# Design review: a nanobody against a betaproteobacterial methylated-DNA–protein-cysteine methyltransferase

Target sequence: MPRPDQYPEYQAVIATPVGPIGLAADGDVLVRLDFLPESLPLRPTQSAILREVERQLHAWFADPDVVFDIPWRADGSPHQQRVWQAIYAIGVGKTRTYAEIAHEVGSVARAVGGACGMNPIPIIIPCHRVVAANGLGGFNANRNGRDWLPIKRWLLTHEMQDLFAGESRGA

Starting nanobody: QLQLVESGGGLVQAGGSMRLSCAASRNLRNAQLGWHRQAPGKQRELVAKIYFFFPDYADSVKGRFTISRDNTKNTVYLQMNSLKVEDTAVYYCAAGLRTPKKIYWGQGTQVTVSS

A model of the two together, with the target as the first chain:
Amino acid sequence: MPRPDQYPEYQAVIATPVGPIGLAADGDVLVRLDFLPESLPLRPTQSAILREVERQLHAWFADPDVVFDIPWRADGSPHQQRVWQAIYAIGVGKTRTYAEIAHEVGSVARAVGGACGMNPIPIIIPCHRVVAANGLGGFNANRNGRDWLPIKRWLLTHEMQDLFAGESRGA
Amino acid sequence: QLQLVESGGGLVQAGGSMRLSCAASRNLRNAQLGWHRQAPGKQRELVAKIYFFFPDYADSVKGRFTISRDNTKNTVYLQMNSLKVEDTAVYYCAAGLRTPKKIYWGQGTQVTVSS
């Protein structure tokens, strides 16, 4: 089984509110962003592109209205590419259903769910914003030994911000 | 404009159950939804809220009340079990939108719990 330092495609592992995130670039282009187990040691960014990715991720974790400006590439099948492009267009604080995406790209909901699970750069391609009609959905709910559903819940809650915070609970 | 209409209130004996419904004039998928209540002589207080499908409850109702939503029916619900006299209040449905940042309120429905 892999040692803690055996996530071979990650050039950096950074601490975030959703646990360690592994990052990898190909030249000046981001190609991997993965949620990693809490047990993995951090690895500082050592390239200009990944320092900029880390900076923008931390800014986004502080303020979900931050718009990413990161060159990225997501390699995949033509179907995966169509799905990821549709997902990329979903704005912060908004969601679309698997069925809606499927209709847009000429697919079916189950296949869209599969493509979501294969997203190589979540957050940047915001697959957490794709949900079922009456629930989070759960296609490919495990990523690299992490349960995706708590992470998806956290990301969605982060983007909604508590609009009722000004209402009395004791004031 | 978003309109919210509550229903399901009325008189119930302590220990009983009641379900409130709130119908919206348009899709609520991207809204934060809440139930608030105001007892006589008290400030309005948050009872339960739901972000997408993640509920959160005031301590006084935790374990007794359940908030849920059905986006296909544009409806949010509050299931109230093990009701107590202190749950007597006007209950308001609320929907918060991020863009524009605004909270919409229903007109309220009276819940009266008799001993």

The site spans the target's loops around T95 and N134, a helical stretch from R153 to M160, and the tail that follows. Initially, the binder's CDR1 reaches target T95 and E100, CDR2 lays aromatic rings against the helix and adjacent loops, and CDR3 reaches target D65. Framework and CDR residues together meet target F164 in the tail.

Residues are numbered sequentially along each chain, not by an antibody scheme. All structures and all shifts in binding described here are computed, and none has been checked by experiment.

## Round 1

Change: N30->D + F52->L + F54->R. Binder N30 touches target K94 and hydrogen-bonds to T95, F52 rests on target T95 and L156, and F54 on target L136, R153 and L156. Predicted effect on the binder's hold: tighter, making this design the incumbent, the best so far.

D30 keeps the hydrogen bonds, and its negative charge may suit target K94. L52 meets target L136 and L156, and its backbone bonds to R153. R54 sits near the like-charged target R153, so the gain may come despite that change.

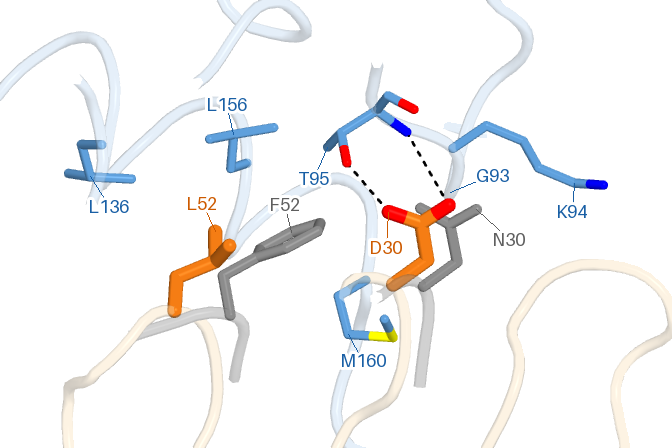
N30->D and F52->L, with old side chains gray, new ones orange, and target residues, including K94, T95, L136 and L156, blue. In every panel, a dashed line is a polar contact in that particular model; only those that persist from model to model count as bonds in the text.

## Round 2

The binder is altered by L97->W + P100->T in CDR3. L97 only grazes target L163, and P100 has no lasting contact. The modelled grip tightens, and both changes carry forward.

W97 and T100 engage the target no more than their predecessors, so direct contacts do not explain the gain. An effect on loop shape is possible.

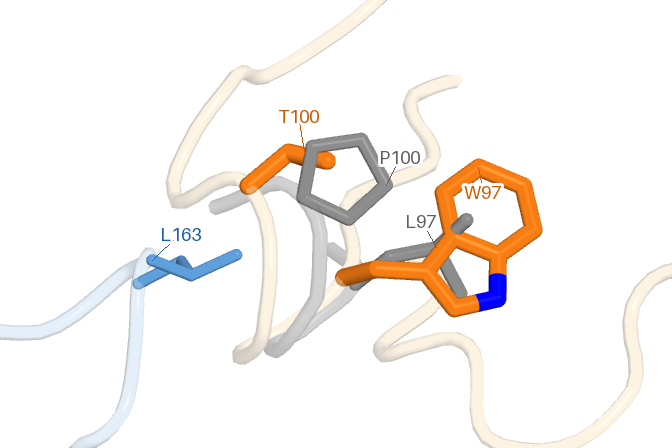
L97->W and P100->T, shown with target L163.

## Round 3

In G34->W + L52->F, the original glycine brushes target F164, while the leucine now lies against target T95 and L156. Together, the changes appear to disfavor predicted binding strongly, and the incumbent stays.

W34 presses on target L163 and F164, F52 keeps the leucine's partners, and binder E45 loses contacts with target S168 and G170. A large ring where there was no side chain may displace the tail.

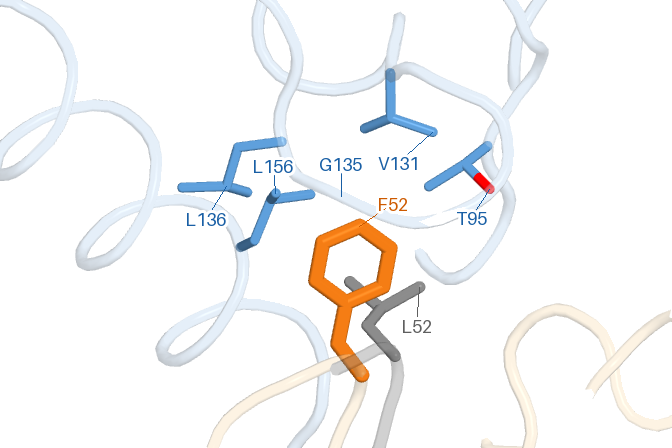
L52->F near target T95, L136 and L156.

## Round 4

Y51->I + R54->F changes CDR2, where Y51 rests on target M160 and R54 skims target R153 and T157. The pair is expected to strengthen the complex and joins the incumbent.

I51 contacts target M160 and D162, while the restored F54 covers target L136 and R153. Better nonpolar packing and removal of a positive charge near an arginine are both plausible causes.

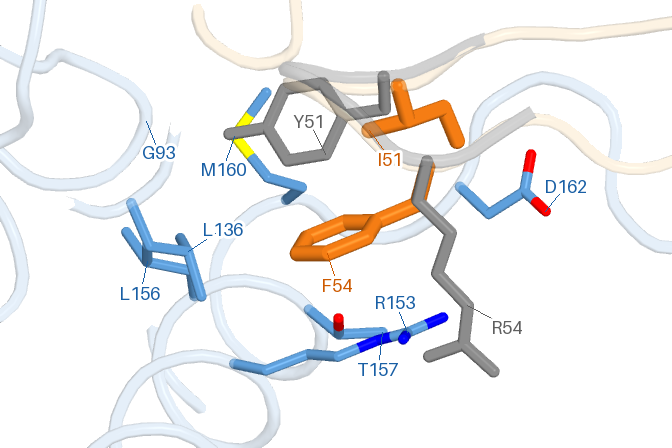
Y51->I and R54->F among target L136, R153, M160 and D162.

## Round 5

Change: R29->Y + Q32->Y. In CDR1, R29 forms a salt bridge with target E100 and bonds to the T95 backbone, while Q32 bonds to the backbone of target M160 and L163. Predicted hold: far looser, so the incumbent stands.

Y29 hardly reaches target T97 and E100. Y32 lies against target M160, L163 and F164 without hydrogen bonds. Ring packing seems a poor substitute for these polar links.

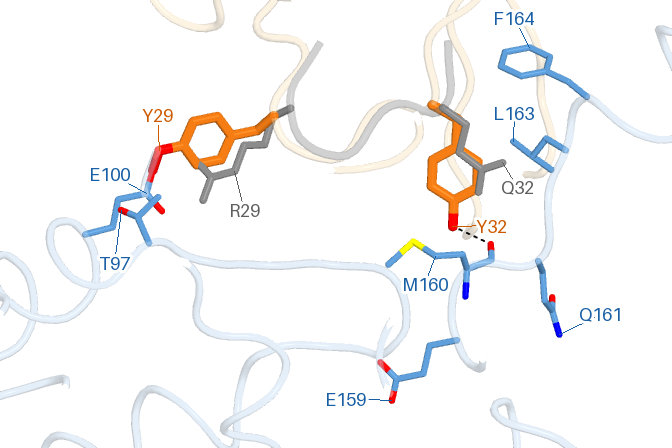
R29->Y and Q32->Y with target T97, E100, M160, L163 and F164.

## Round 6

The binder is altered by L52->Y + R98->S. L52 touches target L156 and M160. R98, in CDR3, salt-bridges target D65, hydrogen-bonds to Q161 and the E159 backbone, and lies along V92, G93 and M160. The computed grip loosens sharply, and neither change is kept.

Y52 adds contact with target T95, but S98 reaches only target M160. Serine is probably too short to link the separate target segments that arginine spans, though the tyrosine may also contribute.

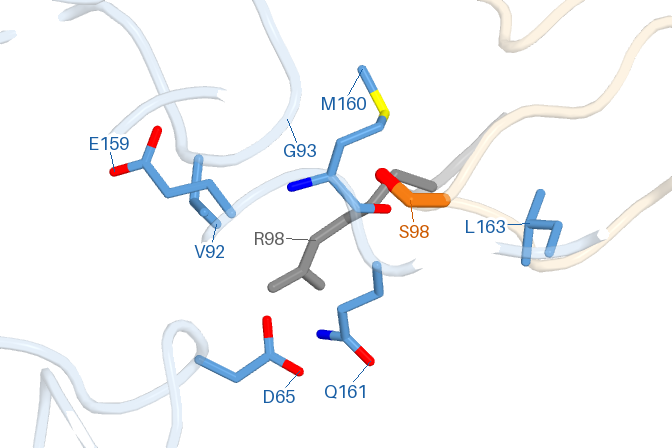
R98->S with target D65, V92, E159, M160 and Q161.

## Round 7

Q32->F + R98->H replaces the glutamine bonded to the target's M160 and L163 backbone and the arginine paired with target D65. Jointly, they appear to disfavor modelled binding heavily, leaving the incumbent in place.

F32 contacts target D162, L163 and F164, but its ring cannot replace the hydrogen bonds. H98 bonds to target D65 without a salt bridge. Shorter and mostly neutral, histidine may be an inadequate partner for that acid.

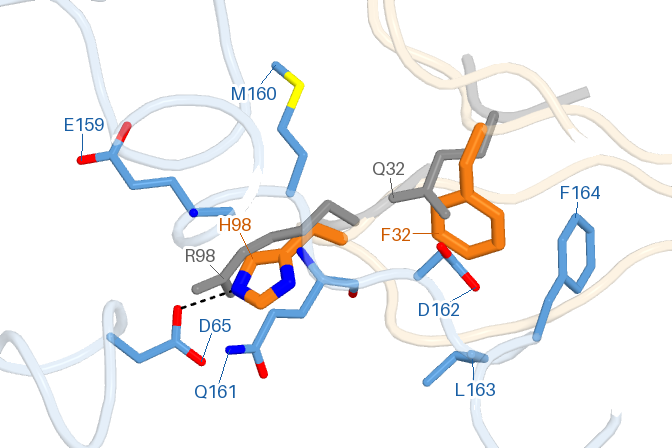
Q32->F and R98->H with target D65, E159, Q161, L163 and F164.

## Round 8

This round makes R29->K + K49->F + I51->L. R29 pairs with target E100. K49 pairs with target D162, touches F164 and sits near R169, while I51 meets target M160 and D162. The set is expected to weaken the complex and is dropped.

K29 retains only the bond to the target's T95 backbone, F49 rests on target D162 and F164, and L51 meets target T157 and M160. Losing the salt bridges to target E100 and D162 likely outweighs any relief of repulsion near R169.

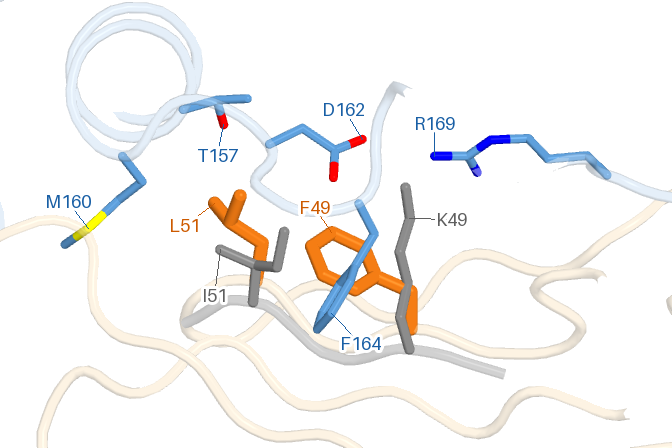
K49->F and I51->L with target T157, M160, D162, F164 and R169.

## Round 9

Change: R29->E + K101->V. R29 engages target E100 and the T95 backbone, and K101 leans on target L163. Predicted effect on the hold: much looser. The incumbent remains.

V101 still touches target L163, but E29 finds no stable partner, and binder D30 loses its contacts with target K94 and T95. Repulsion from target E100 may push this part of CDR1 away.

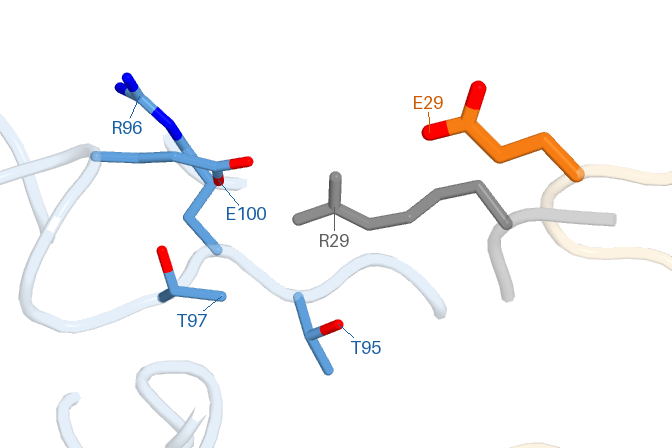
R29->E with target T95, R96, T97 and E100.

## Round 10

The binder is altered by R29->I + D30->I + Y57->E. R29 and D30 both hydrogen-bond to target T95, with R29 also holding target E100, and Y57 bonds through its backbone to target R169. The modelled grip loosens greatly, so the set is discarded.

I29 disengages, I30 only rests on target K94, and E57 preserves the backbone bond. The likely cost lies in CDR1, where nonpolar side chains cannot supply the lost bonds.

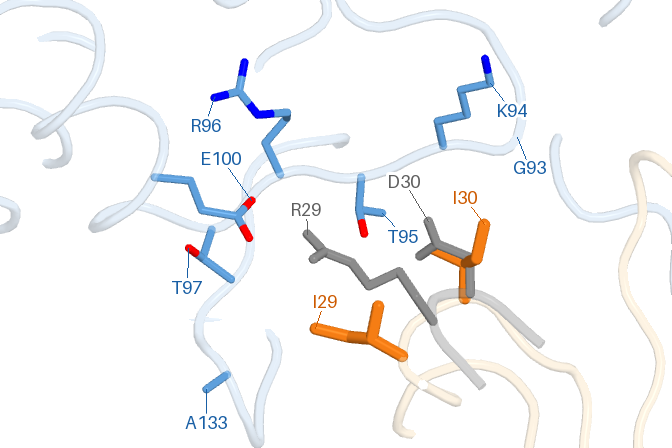
R29->I and D30->I with target K94, T95 and E100.

## Round 11

D30->N + T99->W changes two residues that touch target K94, with D30 also bonding to target T95. In combination they appear to disfavor predicted binding strongly, and the incumbent is retained.

N30 keeps the hydrogen bonds but leaves target K94, which W99 still touches. Binder R98 loses target G93, and binder K101 loses target L163. Either the missing negative charge or added bulk in CDR3 could be responsible.

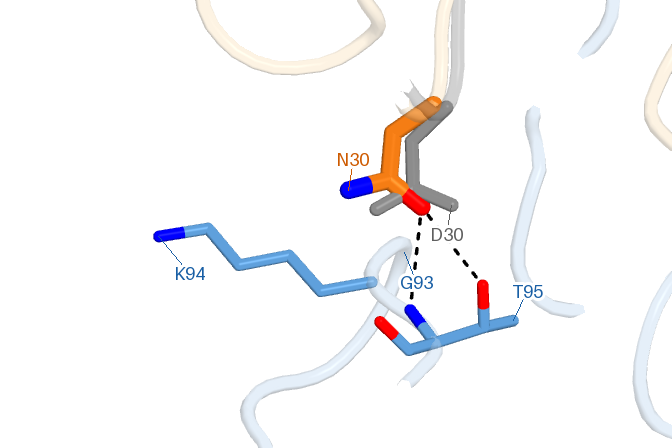
D30->N with target G93, K94 and T95.

## Round 12

I51->Q + R98->Y replaces the isoleucine on target M160 and D162 and the arginine spanning target D65 and E159. The complex is expected to weaken considerably, and neither change carries forward.

Q51 bonds to the backbone of target M160. Y98 keeps much of the packing and hydrogen-bonds to target D65, but lacks the salt bridge and the bond to target E159. This suggests that arginine's charge matters as well as its reach.

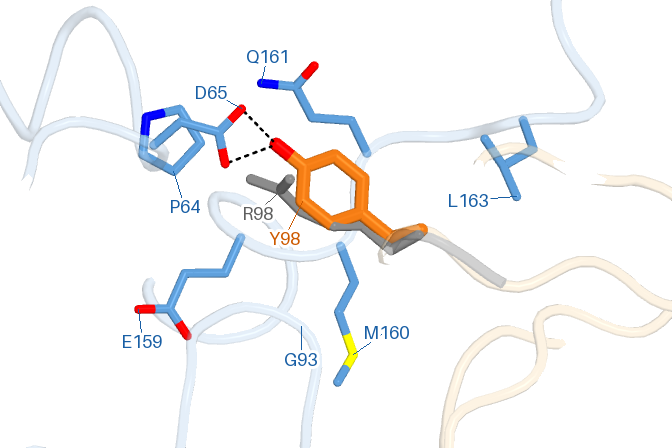
R98->Y with target D65, E159, M160 and Q161.

## Round 13

Change: A94->M + W97->L + I103->F. Binder A94 touches target F164, W97 grazes target L163, and I103 contacts both. Predicted hold: looser, so the incumbent stays.

M94 still meets target F164 and L97 remains peripheral, but F103 touches only target L163. Binder E45 loses target R169 and G170. Larger side chains around target F164 may shift the tail.

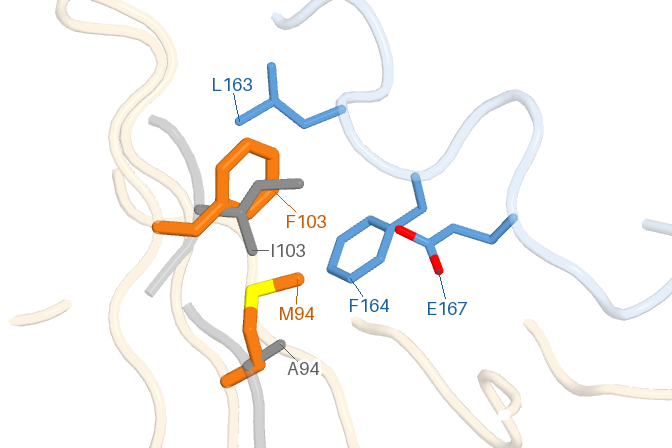
A94->M and I103->F with target L163, F164 and E167.

## Round 14

The binder is altered by F54->K + Y57->Q. F54 covers target L136 and R153, and the backbone of Y57 bonds to target R169. The computed grip stays about as it was, and the incumbent is not replaced.

K54 only brushes target R153, suggesting that the ring's packing is dispensable. Q57 keeps the backbone bond, which needs no particular side chain.

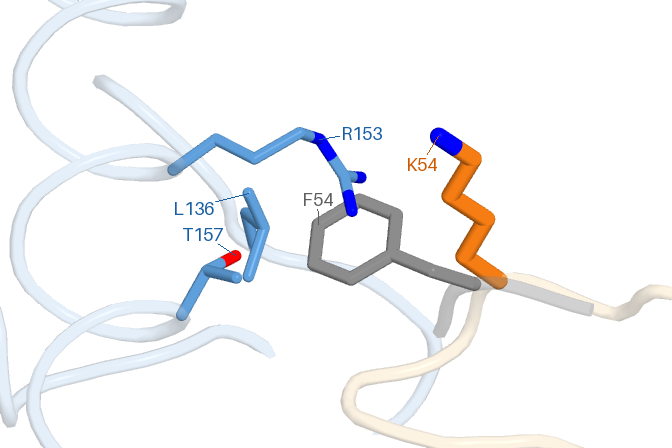
F54->K with target L136, R153 and T157.

## Round 15

L28->I + D30->N + Q32->N makes conservative changes in CDR1. L28 has no stable contact, D30 meets target K94 and T95, and Q32 bonds to the backbone of target M160 and L163. The set is expected to weaken the complex greatly and is not adopted.

I28 stays uninvolved, and N30 keeps the contacts without the charge. N32 bonds to the backbone of target Q161 and L163, giving up M160. The shorter amide at 32, the neutral one at 30, or both may explain the loss.

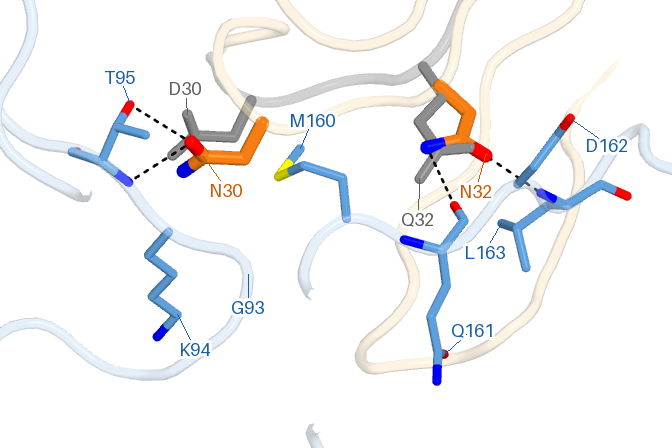
D30->N and Q32->N with target K94, T95, M160, Q161 and L163.

## The resulting design

The best design is the incumbent from round 4: QLQLVESGGGLVQAGGSMRLSCAASRNLRDAQLGWHRQAPGKQRELVAKIILFFPDYADSVKGRFTISRDNTKNTVYLQMNSLKVEDTAVYYCAAGWRTTKKIYWGQGTQVTVSS

It carries N30->D + Y51->I + F52->L + L97->W + P100->T and is predicted to bind far better than the start, with a confidently modelled interface.

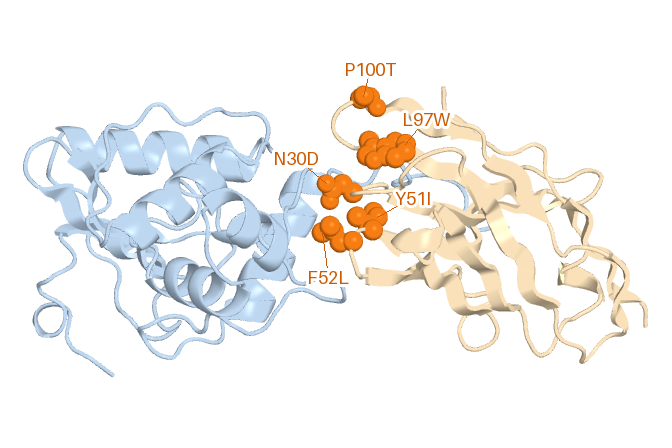
The whole final complex, with the target pale blue, the binder pale orange, and side chains that differ from the start as orange spheres.

## What this target wants

Every round combines changes, so preferences at single positions are inferences. The predictions favor polar anchors of specific length and charge: binder R98 for target D65 and the E159 backbone, R29 for target E100, D30 for target K94 and T95, and Q32 for the backbone of target M160 and L163. Binder K49, paired with target D162, also seems worth keeping.

Around these anchors, they favor moderate aliphatic side chains, I51 and L52, against the target's helix, and retaining binder G34, A94 and I103 around target F164. Binder positions 54 and 57 look tolerant, while W97 and T100 help as a pair for no clear reason.

The predictions argue against trading the anchors for aromatic packing, shortening them, placing an acid near target E100, or crowding the target's tail with larger side chains.